A glutamate on a strand of the target, the Imm8 family immunity protein from Pandoraea sp. ISTKB, lay where the charged and aromatic faces of a 91-residue minibinder converged. All structures and shifts in binding described here were computed, and none was checked by measurement.

Target: MRAKIKSISNDEFDLESFRPDDPKSFFLTLRMRVGREGTATADDFELLVCSPAWLLKSTWQPTWGRHMLIVQEYDFHEIERFIHEYVDRCEGANWVEVATKLSR

Starting binder: MPYASREQRRAIREFLREFRRNVREDSSVSPRDVRDFLREFRRQGRRDLRETISRIRERFLGTRVSEEVYGIIFLFFWQNFFTRRNASLFQ

Co-folded model of the target and the binder:
Amino acid sequence: MRAKIKSISNDEFDLESFRPDDPKSFFLTLRMRVGREGTATADDFELLVCSPAWLLKSTWQPTWGRHMLIVQEYDFHEIERFIHEYVDRCEGANWVEVATKLSR
Amino acid sequence: MPYASREQRRAIREFLREFRRNVREDSSVSPRDVRDFLREFRRQGRRDLRETISRIRERFLGTRVSEEVYGIIFLFFWQNFFTRRNASLFQ
């Protein structure tokens, strides 16, 4: 079975209009609703998109690199394209297997 | 620690928004001071979210804090409350 992105959003602002002050030192949280292709159901996945420059300033404690997408510079269309390509490759025998791959 | 509920994540976002509005160009608190304060939370056992927010507000929202300090605080909440999907599996 294959995963399908149902929506990508941020609860606080419109992603189409979001522009960080510094495209090379930023972070952005994404809420993704992803479910089995052909169904209306979806699970919520949270992703932190951020840059190495931001991480350099922010990681003053040991930090697991979980649920992160690291990009050198903010470009929403490139970020969105990468996410879609990744999710399109998430396949498995059942939804539990697929969701486990997505939760990395 | 159990997975943060939808209501708990909303409370964290509201607090972080409040914190963001108080960010200044400089800081009377160093990144090291923030690290040391947050380290105490990691060493203490289980804590509820309201206590965590209250103590961070008390410590930092009465002082000048920078974008760098805000980022450190944000990442603390991210790691401890947004990515703790299932505490039983994580333990």

That glutamate, E46, paired with R9 and R13 of the binder's first helix. The binder's fourth helix laid F74, L75 and W78 across the target's strands and the region around its W54, while the second helix rested on target W60.

The first candidate combined E68L and F74W. E68 had leaned on target K57, and F74 on target F27, T29, L48 and W54. The pair was predicted to reduce affinity sharply, and no reliable pose emerged. The indole may have been too large for that site.

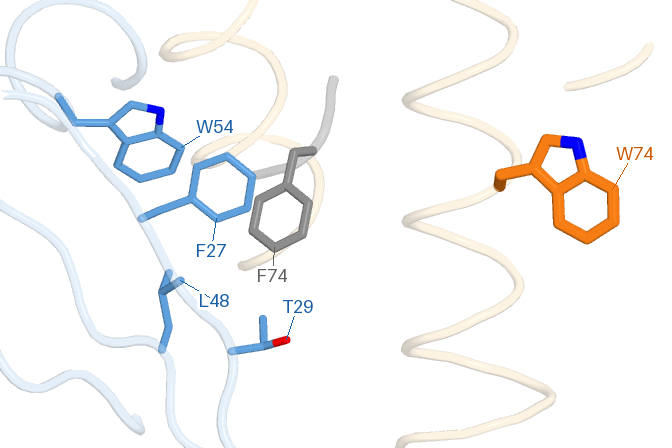
F74W, overlaid on the earlier pose, beside target F27, T29, L48 and W54, with the old side chain gray, the new orange and the target blue. Only one of the repeated predictions is pictured each time, with dashes for its possible hydrogen bonds; the description keeps to bonds found in a majority of the models.

Next came P2V, A4V, R13F and F74Y. P2 and A4 had no steady contacts, R13 bridged to target D11 and E46, and F74 sat as before. In the model the set was beneficial, and it became the running best. V2 made a backbone hydrogen bond with target E46, against which V2, V4 and F13 all packed. Y74 hydrogen-bonded to target T29, and the binder's M1 settled on target M32, F45 and L47. Anchoring the N-terminus probably helped, though no change was isolated.

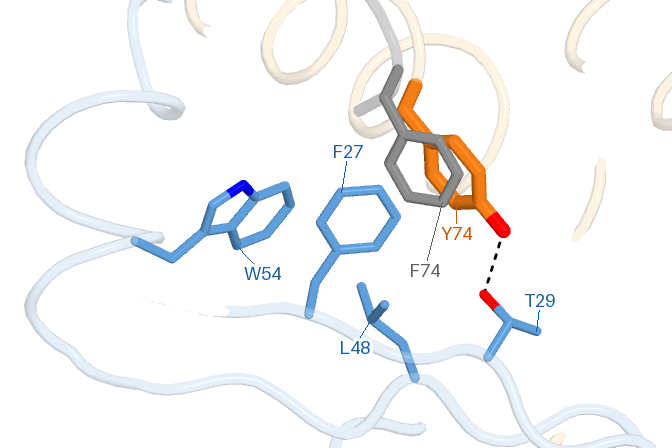
F74Y with target F27, T29, L48 and W54.

N80Q altered a residue without steady contacts, and T83S one resting on target H67. Together they made a better predicted binder and were kept. Q80 still found no partner and S83 only brushed target W64, R66 and H67, so the contacts offered little explanation.

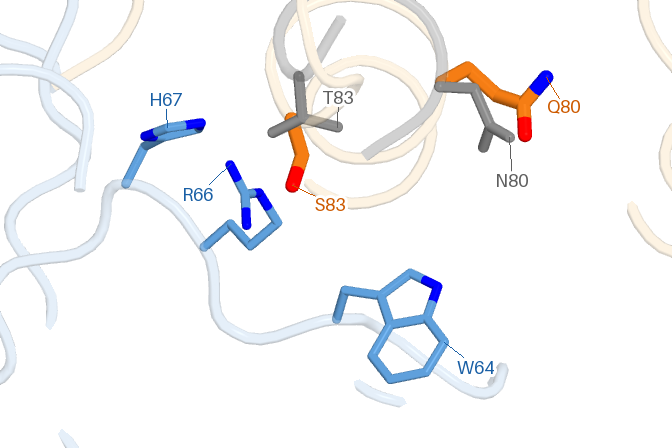
T83S and N80Q with target W64, R66 and H67.

R9E, Y70L and G71H followed. R9 had bridged to target D11 and E46, Y70 lay on target F27, and G71 grazed target W54 and S58. Predicted affinity fell steeply, with no dependable pose. A carboxylate facing acidic residues could have been repelled, and histidine may have crowded the glycine's space.

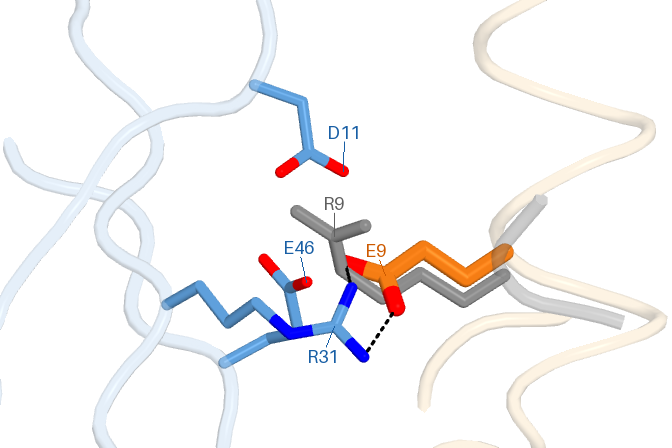
R9E with target D11, R31 and E46.

R6P and R9Y replaced the same R9 along with R6, which paired with target D44 near target R31 and R33. The computed effect was very harmful. P6 lost touch with the target, while Y9 packed in place and hydrogen-bonded to target D11. Neutral contacts apparently could not replace the salt bridges.

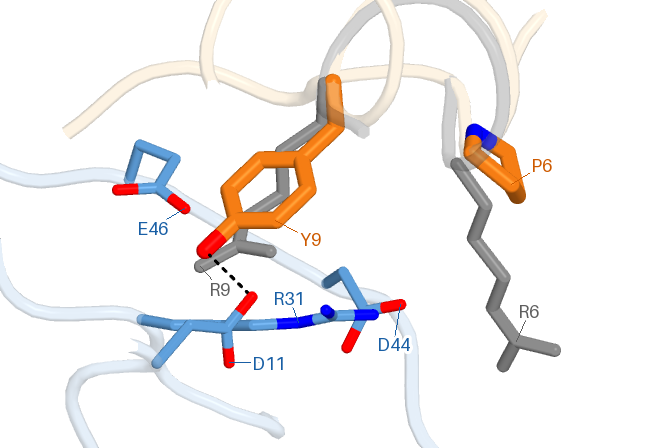
R9Y and R6P with target D11, R31, D44 and E46.

V4K and Y74W changed the valine on target D44 and E46 and the tyrosine on target F27 and T29. The candidate was a much poorer binder by prediction, with no credible pose. Tryptophan at 74 again looked suspect, though it was never tried alone.

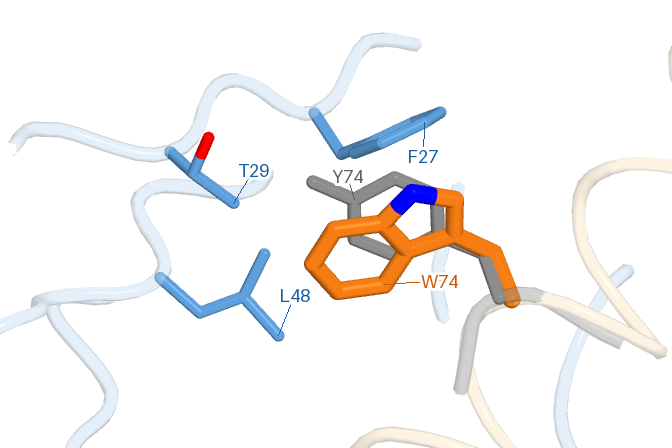
Y74W with target F27, T29 and L48.

Y3M, R46I and F76W came together. Y3 had packed on target D43 and F45, the binder's R46 had no steady partner, and F76 skimmed target Q61. They were predicted to enhance affinity and were carried forward. M3 kept the tyrosine's partners, I46 and W76 added no contacts, and V4 now packed on target D44. Flexible methionine perhaps let the N-terminus seat better.

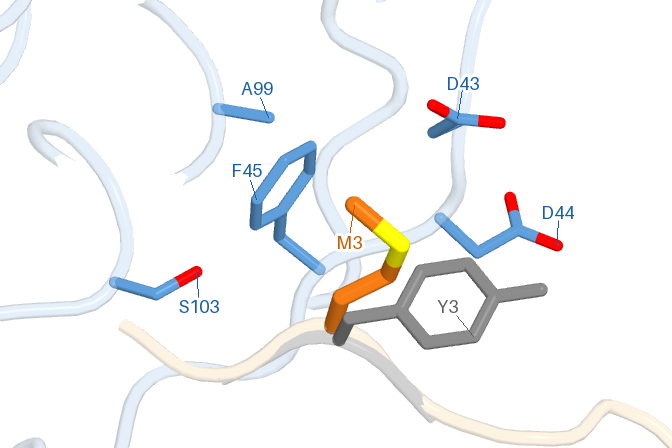
Y3M with target D43, D44, F45, A99 and S103.

R42Q alone changed a residue that grazed target Q61. It was inconsequential for modelled binding and was not kept. Q42 hydrogen-bonded to target Q61, but such peripheral bonds may merely replace bonds to water.

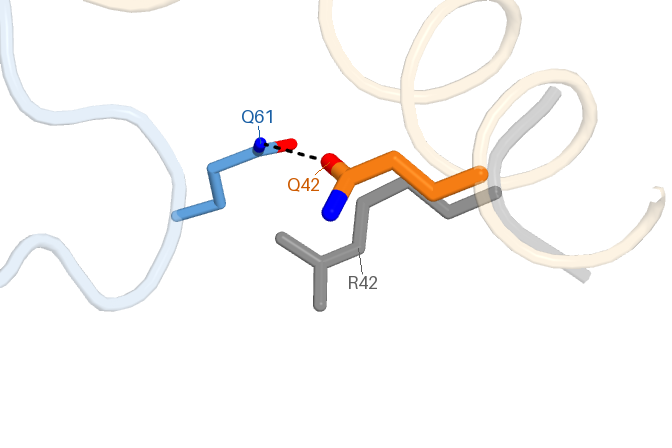
R42Q with target Q61.

R17Q and R32K altered arginines that respectively packed on target E12 and brushed target W60. The result was a far poorer predicted binder. Q17 still touched target E12, but K32 had no steady contact and the binder's P31 left target W60. Losing charge near the glutamate may have mattered, though the contacts hardly explained so large a drop.

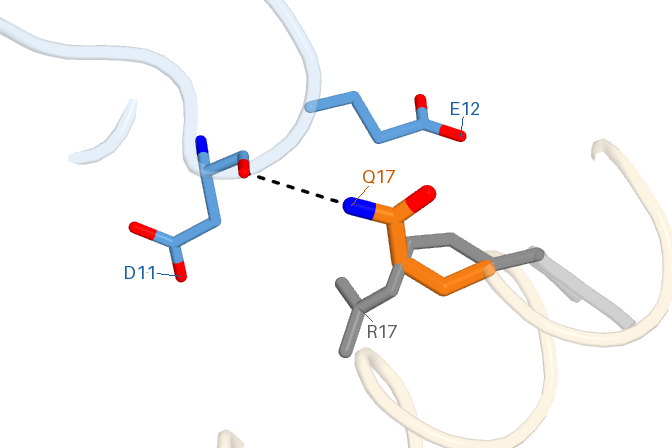
R17Q with target D11 and E12.

R9K, R17Y and L75S involved the arginines facing target D11, E46 and E12, and a leucine nestled among target W54, L55, S58, T59 and T63. They were predicted to reduce affinity greatly, and the pose became uncertain. Serine would likely leave the leucine's pocket unfilled, and lysine might not reproduce arginine's bridging.

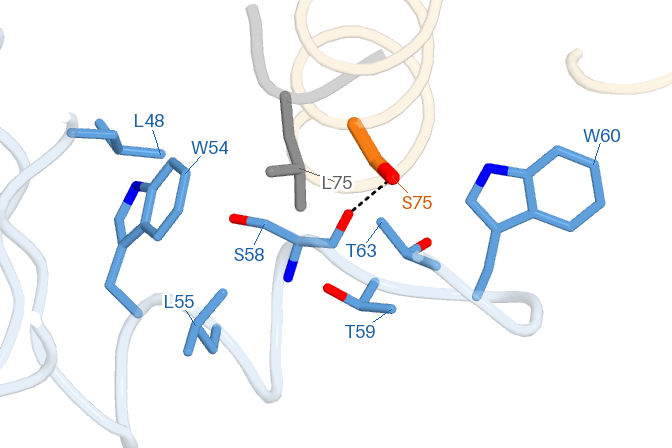
L75S with target L48, W54, L55, S58, T59, W60 and T63.

R39L replaced another residue that scarcely reached target Q61. It made no appreciable difference to computed binding and was set aside. L39 packed on that glutamine, presumably a poor partner for a hydrophobic side chain.

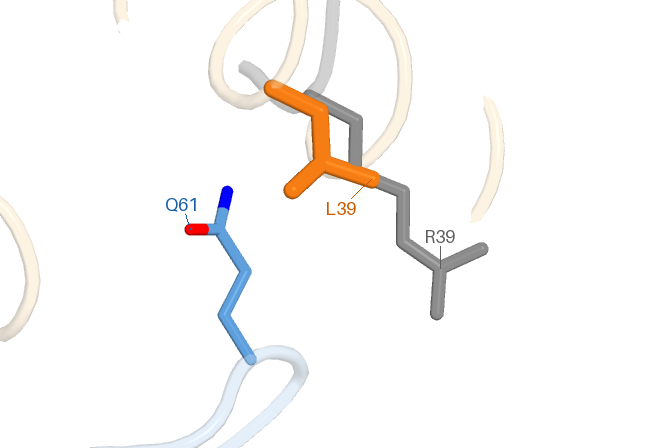
R39L with target Q61.

The next candidate carried M1L, M3Q, F13P and G71A. M1 had packed on target M32, F45, L47, Y86 and L102, and M3 on target D43 and F45. F13 covered target T29 and E46, and G71 grazed target W54 and S58. This was a much poorer binder in the model. L1 no longer reached target Y86, Q3 hydrogen-bonded to target D43, and A71 touched target W54. P13 shifted to target D11, which lost its salt bridge with R9, so proline may have distorted the first helix.

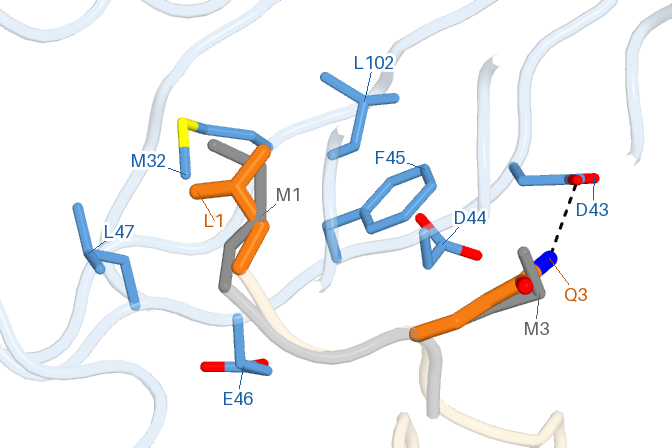
M1L and M3Q with target M32, D43, D44, F45, E46, L47 and L102.

M1F, L75E and W76Y changed the pocketed methionine, the leucine against target W54, and the tryptophan skimming target Q61. Expected affinity dropped heavily, and no pose was trustworthy. Burying a carboxylate at 75 would be costly, and a rigid ring may not have fitted the methionine's pocket.

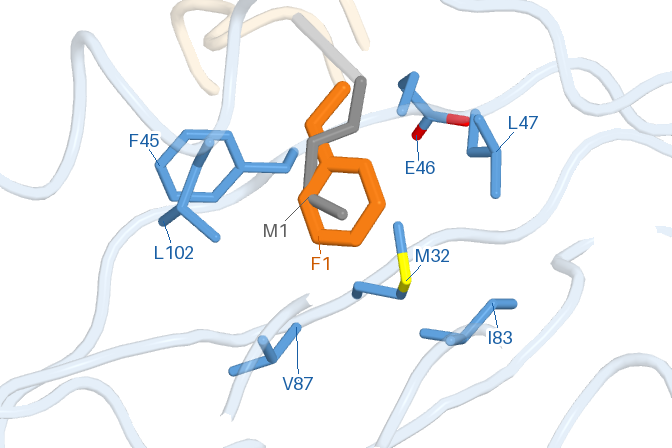
M1F with target M32, F45, E46, L47, I83, V87 and L102.

S5H changed a loop residue with no steady target contact. It was computed to be beneficial and joined the running best. H5 had no steady contact either, but neighbouring R6 now packed on target D44, suggesting an indirect effect through the loop's conformation.

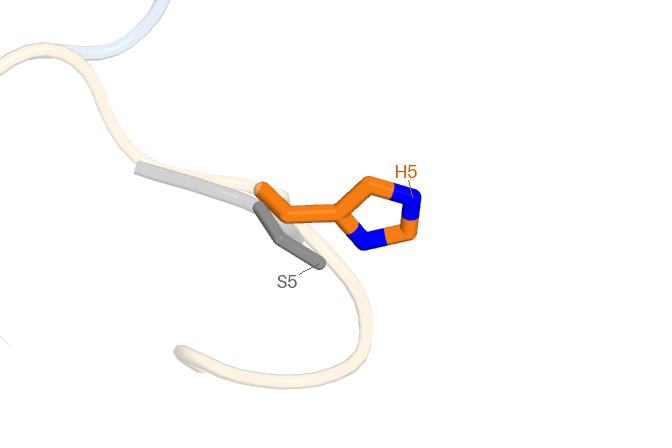
S5H, with no target residue near enough to draw.

I12V and D33E, both at positions without steady contacts, accompanied R42Q, whose arginine now hydrogen-bonded to target Q61. They made a poorer predicted binder. Q42 kept that bond, but around target W60 the binder's L38 and R39 displaced P31 and I72 as partners. Since R42Q had been neutral earlier, the other changes may have shifted the helices.

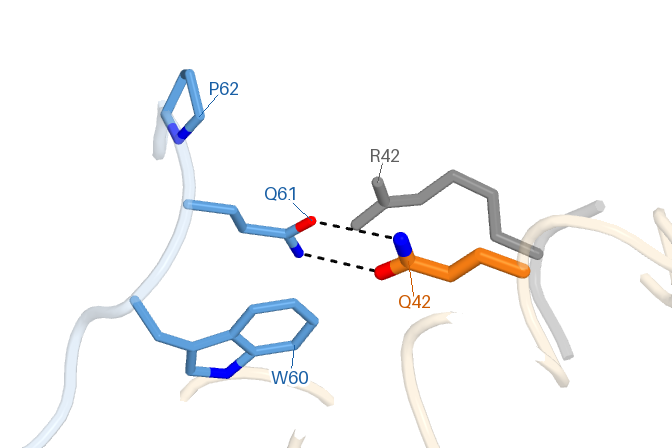
R42Q with target W60, Q61 and P62.

V2L and Q79Y came next. V2 had packed on target E46 and H67, and Q79 hydrogen-bonded to the backbone of target P62 and W64. The pair was predicted to reduce affinity severely. L2 kept its backbone bond to target E46 but stopped packing there, and Y79 bonded to target W64 but not P62. Both sites seemed to suit the smaller originals.

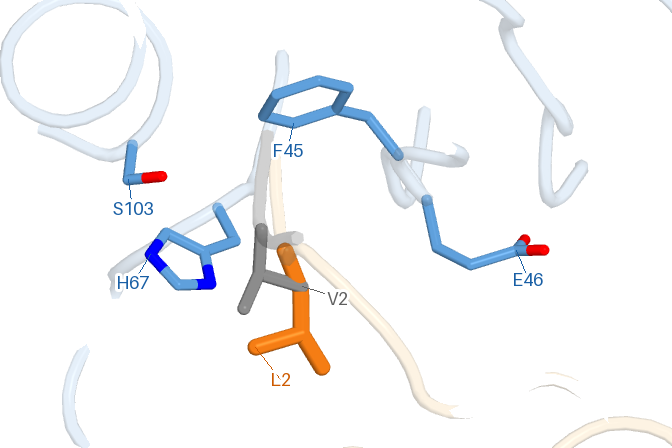
V2L with target F45, E46, H67 and S103.

R20M, R39E, L75Y and R85M were tried together. R20 had bridged to target E12, R39 grazed target Q61, L75 filled its pocket by target W54, and R85 had no steady partner. The modelled effect was very harmful, leaving no convincing pose. Tyrosine may have overfilled the pocket, and three positive charges were removed as well.

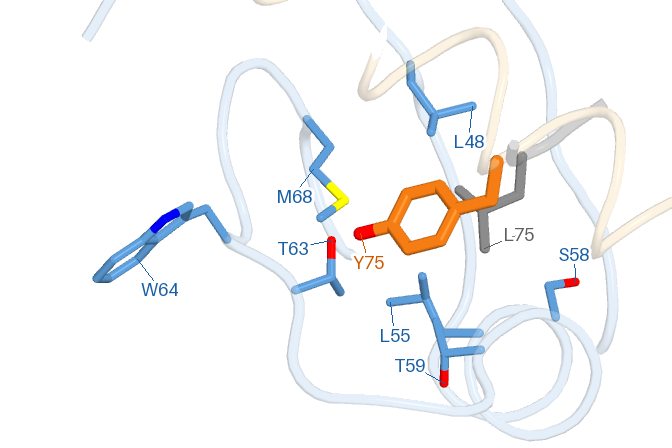
L75Y with target L48, L55, S58, T59, T63, W64 and M68.

R35K and R39G changed residues lying on target W60 and just reaching target Q61, respectively. The candidate was an equivalent binder by prediction and was not adopted. K35 still lay on the tryptophan while G39 had no steady contact, suggesting that lysine sufficed at 35 and that 39 contributed little.

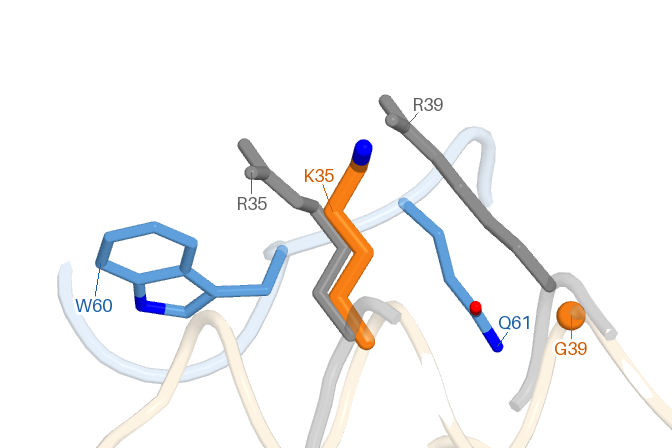
R35K and R39G with target W60 and Q61.

R6E and F82I altered the arginine paired with target D44 near target R31 and R33, and a phenylalanine brushing target H67. They were predicted to enhance affinity and were kept. E6 formed a salt bridge with target R31, although it sat near target D44. I82 packed on target E46, and S83 hydrogen-bonded to target H67. Relieved repulsion between arginines and added packing could each have contributed.

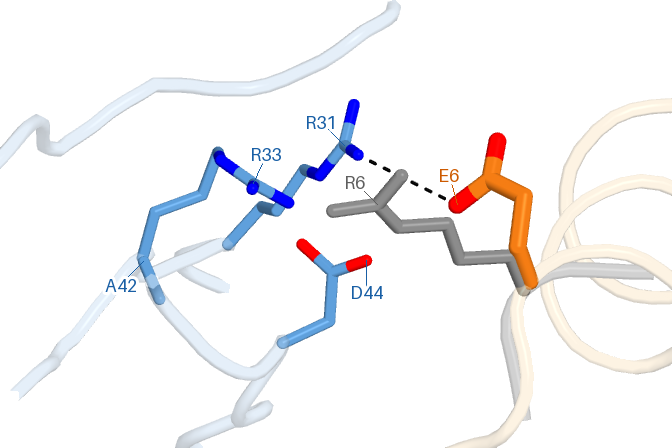
R6E with target R31, R33, A42 and D44.

That candidate was the best overall, predicted to bind far better than the start and with a confidently modelled interface. It carried P2V, Y3M, A4V, S5H, R6E, R13F, R46I, F74Y, F76W, N80Q, F82I and T83S.

Final binder: MVMVHEEQRRAIFEFLREFRRNVREDSSVSPRDVRDFLREFRRQGIRDLRETISRIRERFLGTRVSEEVYGIIYLWFWQQFISRRNASLFQ

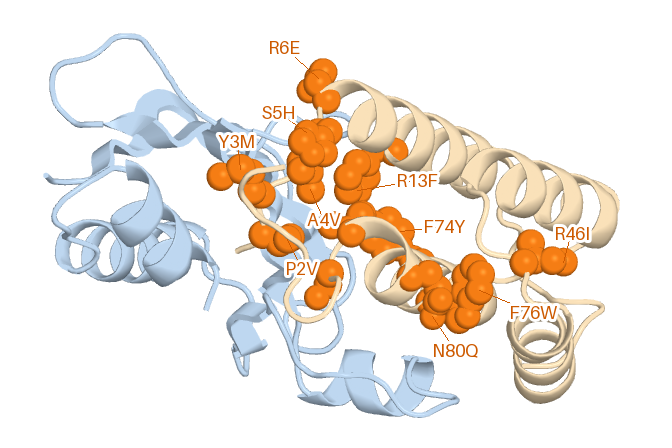
The final complex, with the target pale blue, the binder pale orange and side chains differing from the start as orange spheres.

For this target, the predictions favored an extended binder N-terminus, with methionine at 1 reaching target M32, F45 and L102, methionine at 3, and valines at 2 and 4 whose backbones bonded to target E46 and D44. Around target E46 they favored hydrophobic packing from positions 13, 78 and 82, plus arginine at 9 bridging to it and target D11. The preferred charges were acidic at 6, facing target R31, and basic at 17 and 20, facing target E12. The fourth helix did best with tyrosine at 74, leucine at 75, and glutamine at 79 to bond with the target's backbone.

Changes near target Q61, at binder positions 39 and 42, bought no predicted gain. The things to avoid, inferred from combined changes, were tryptophan at 74, polar or bulky replacements at 75, loss of the arginine at 9, and proline in the first helix.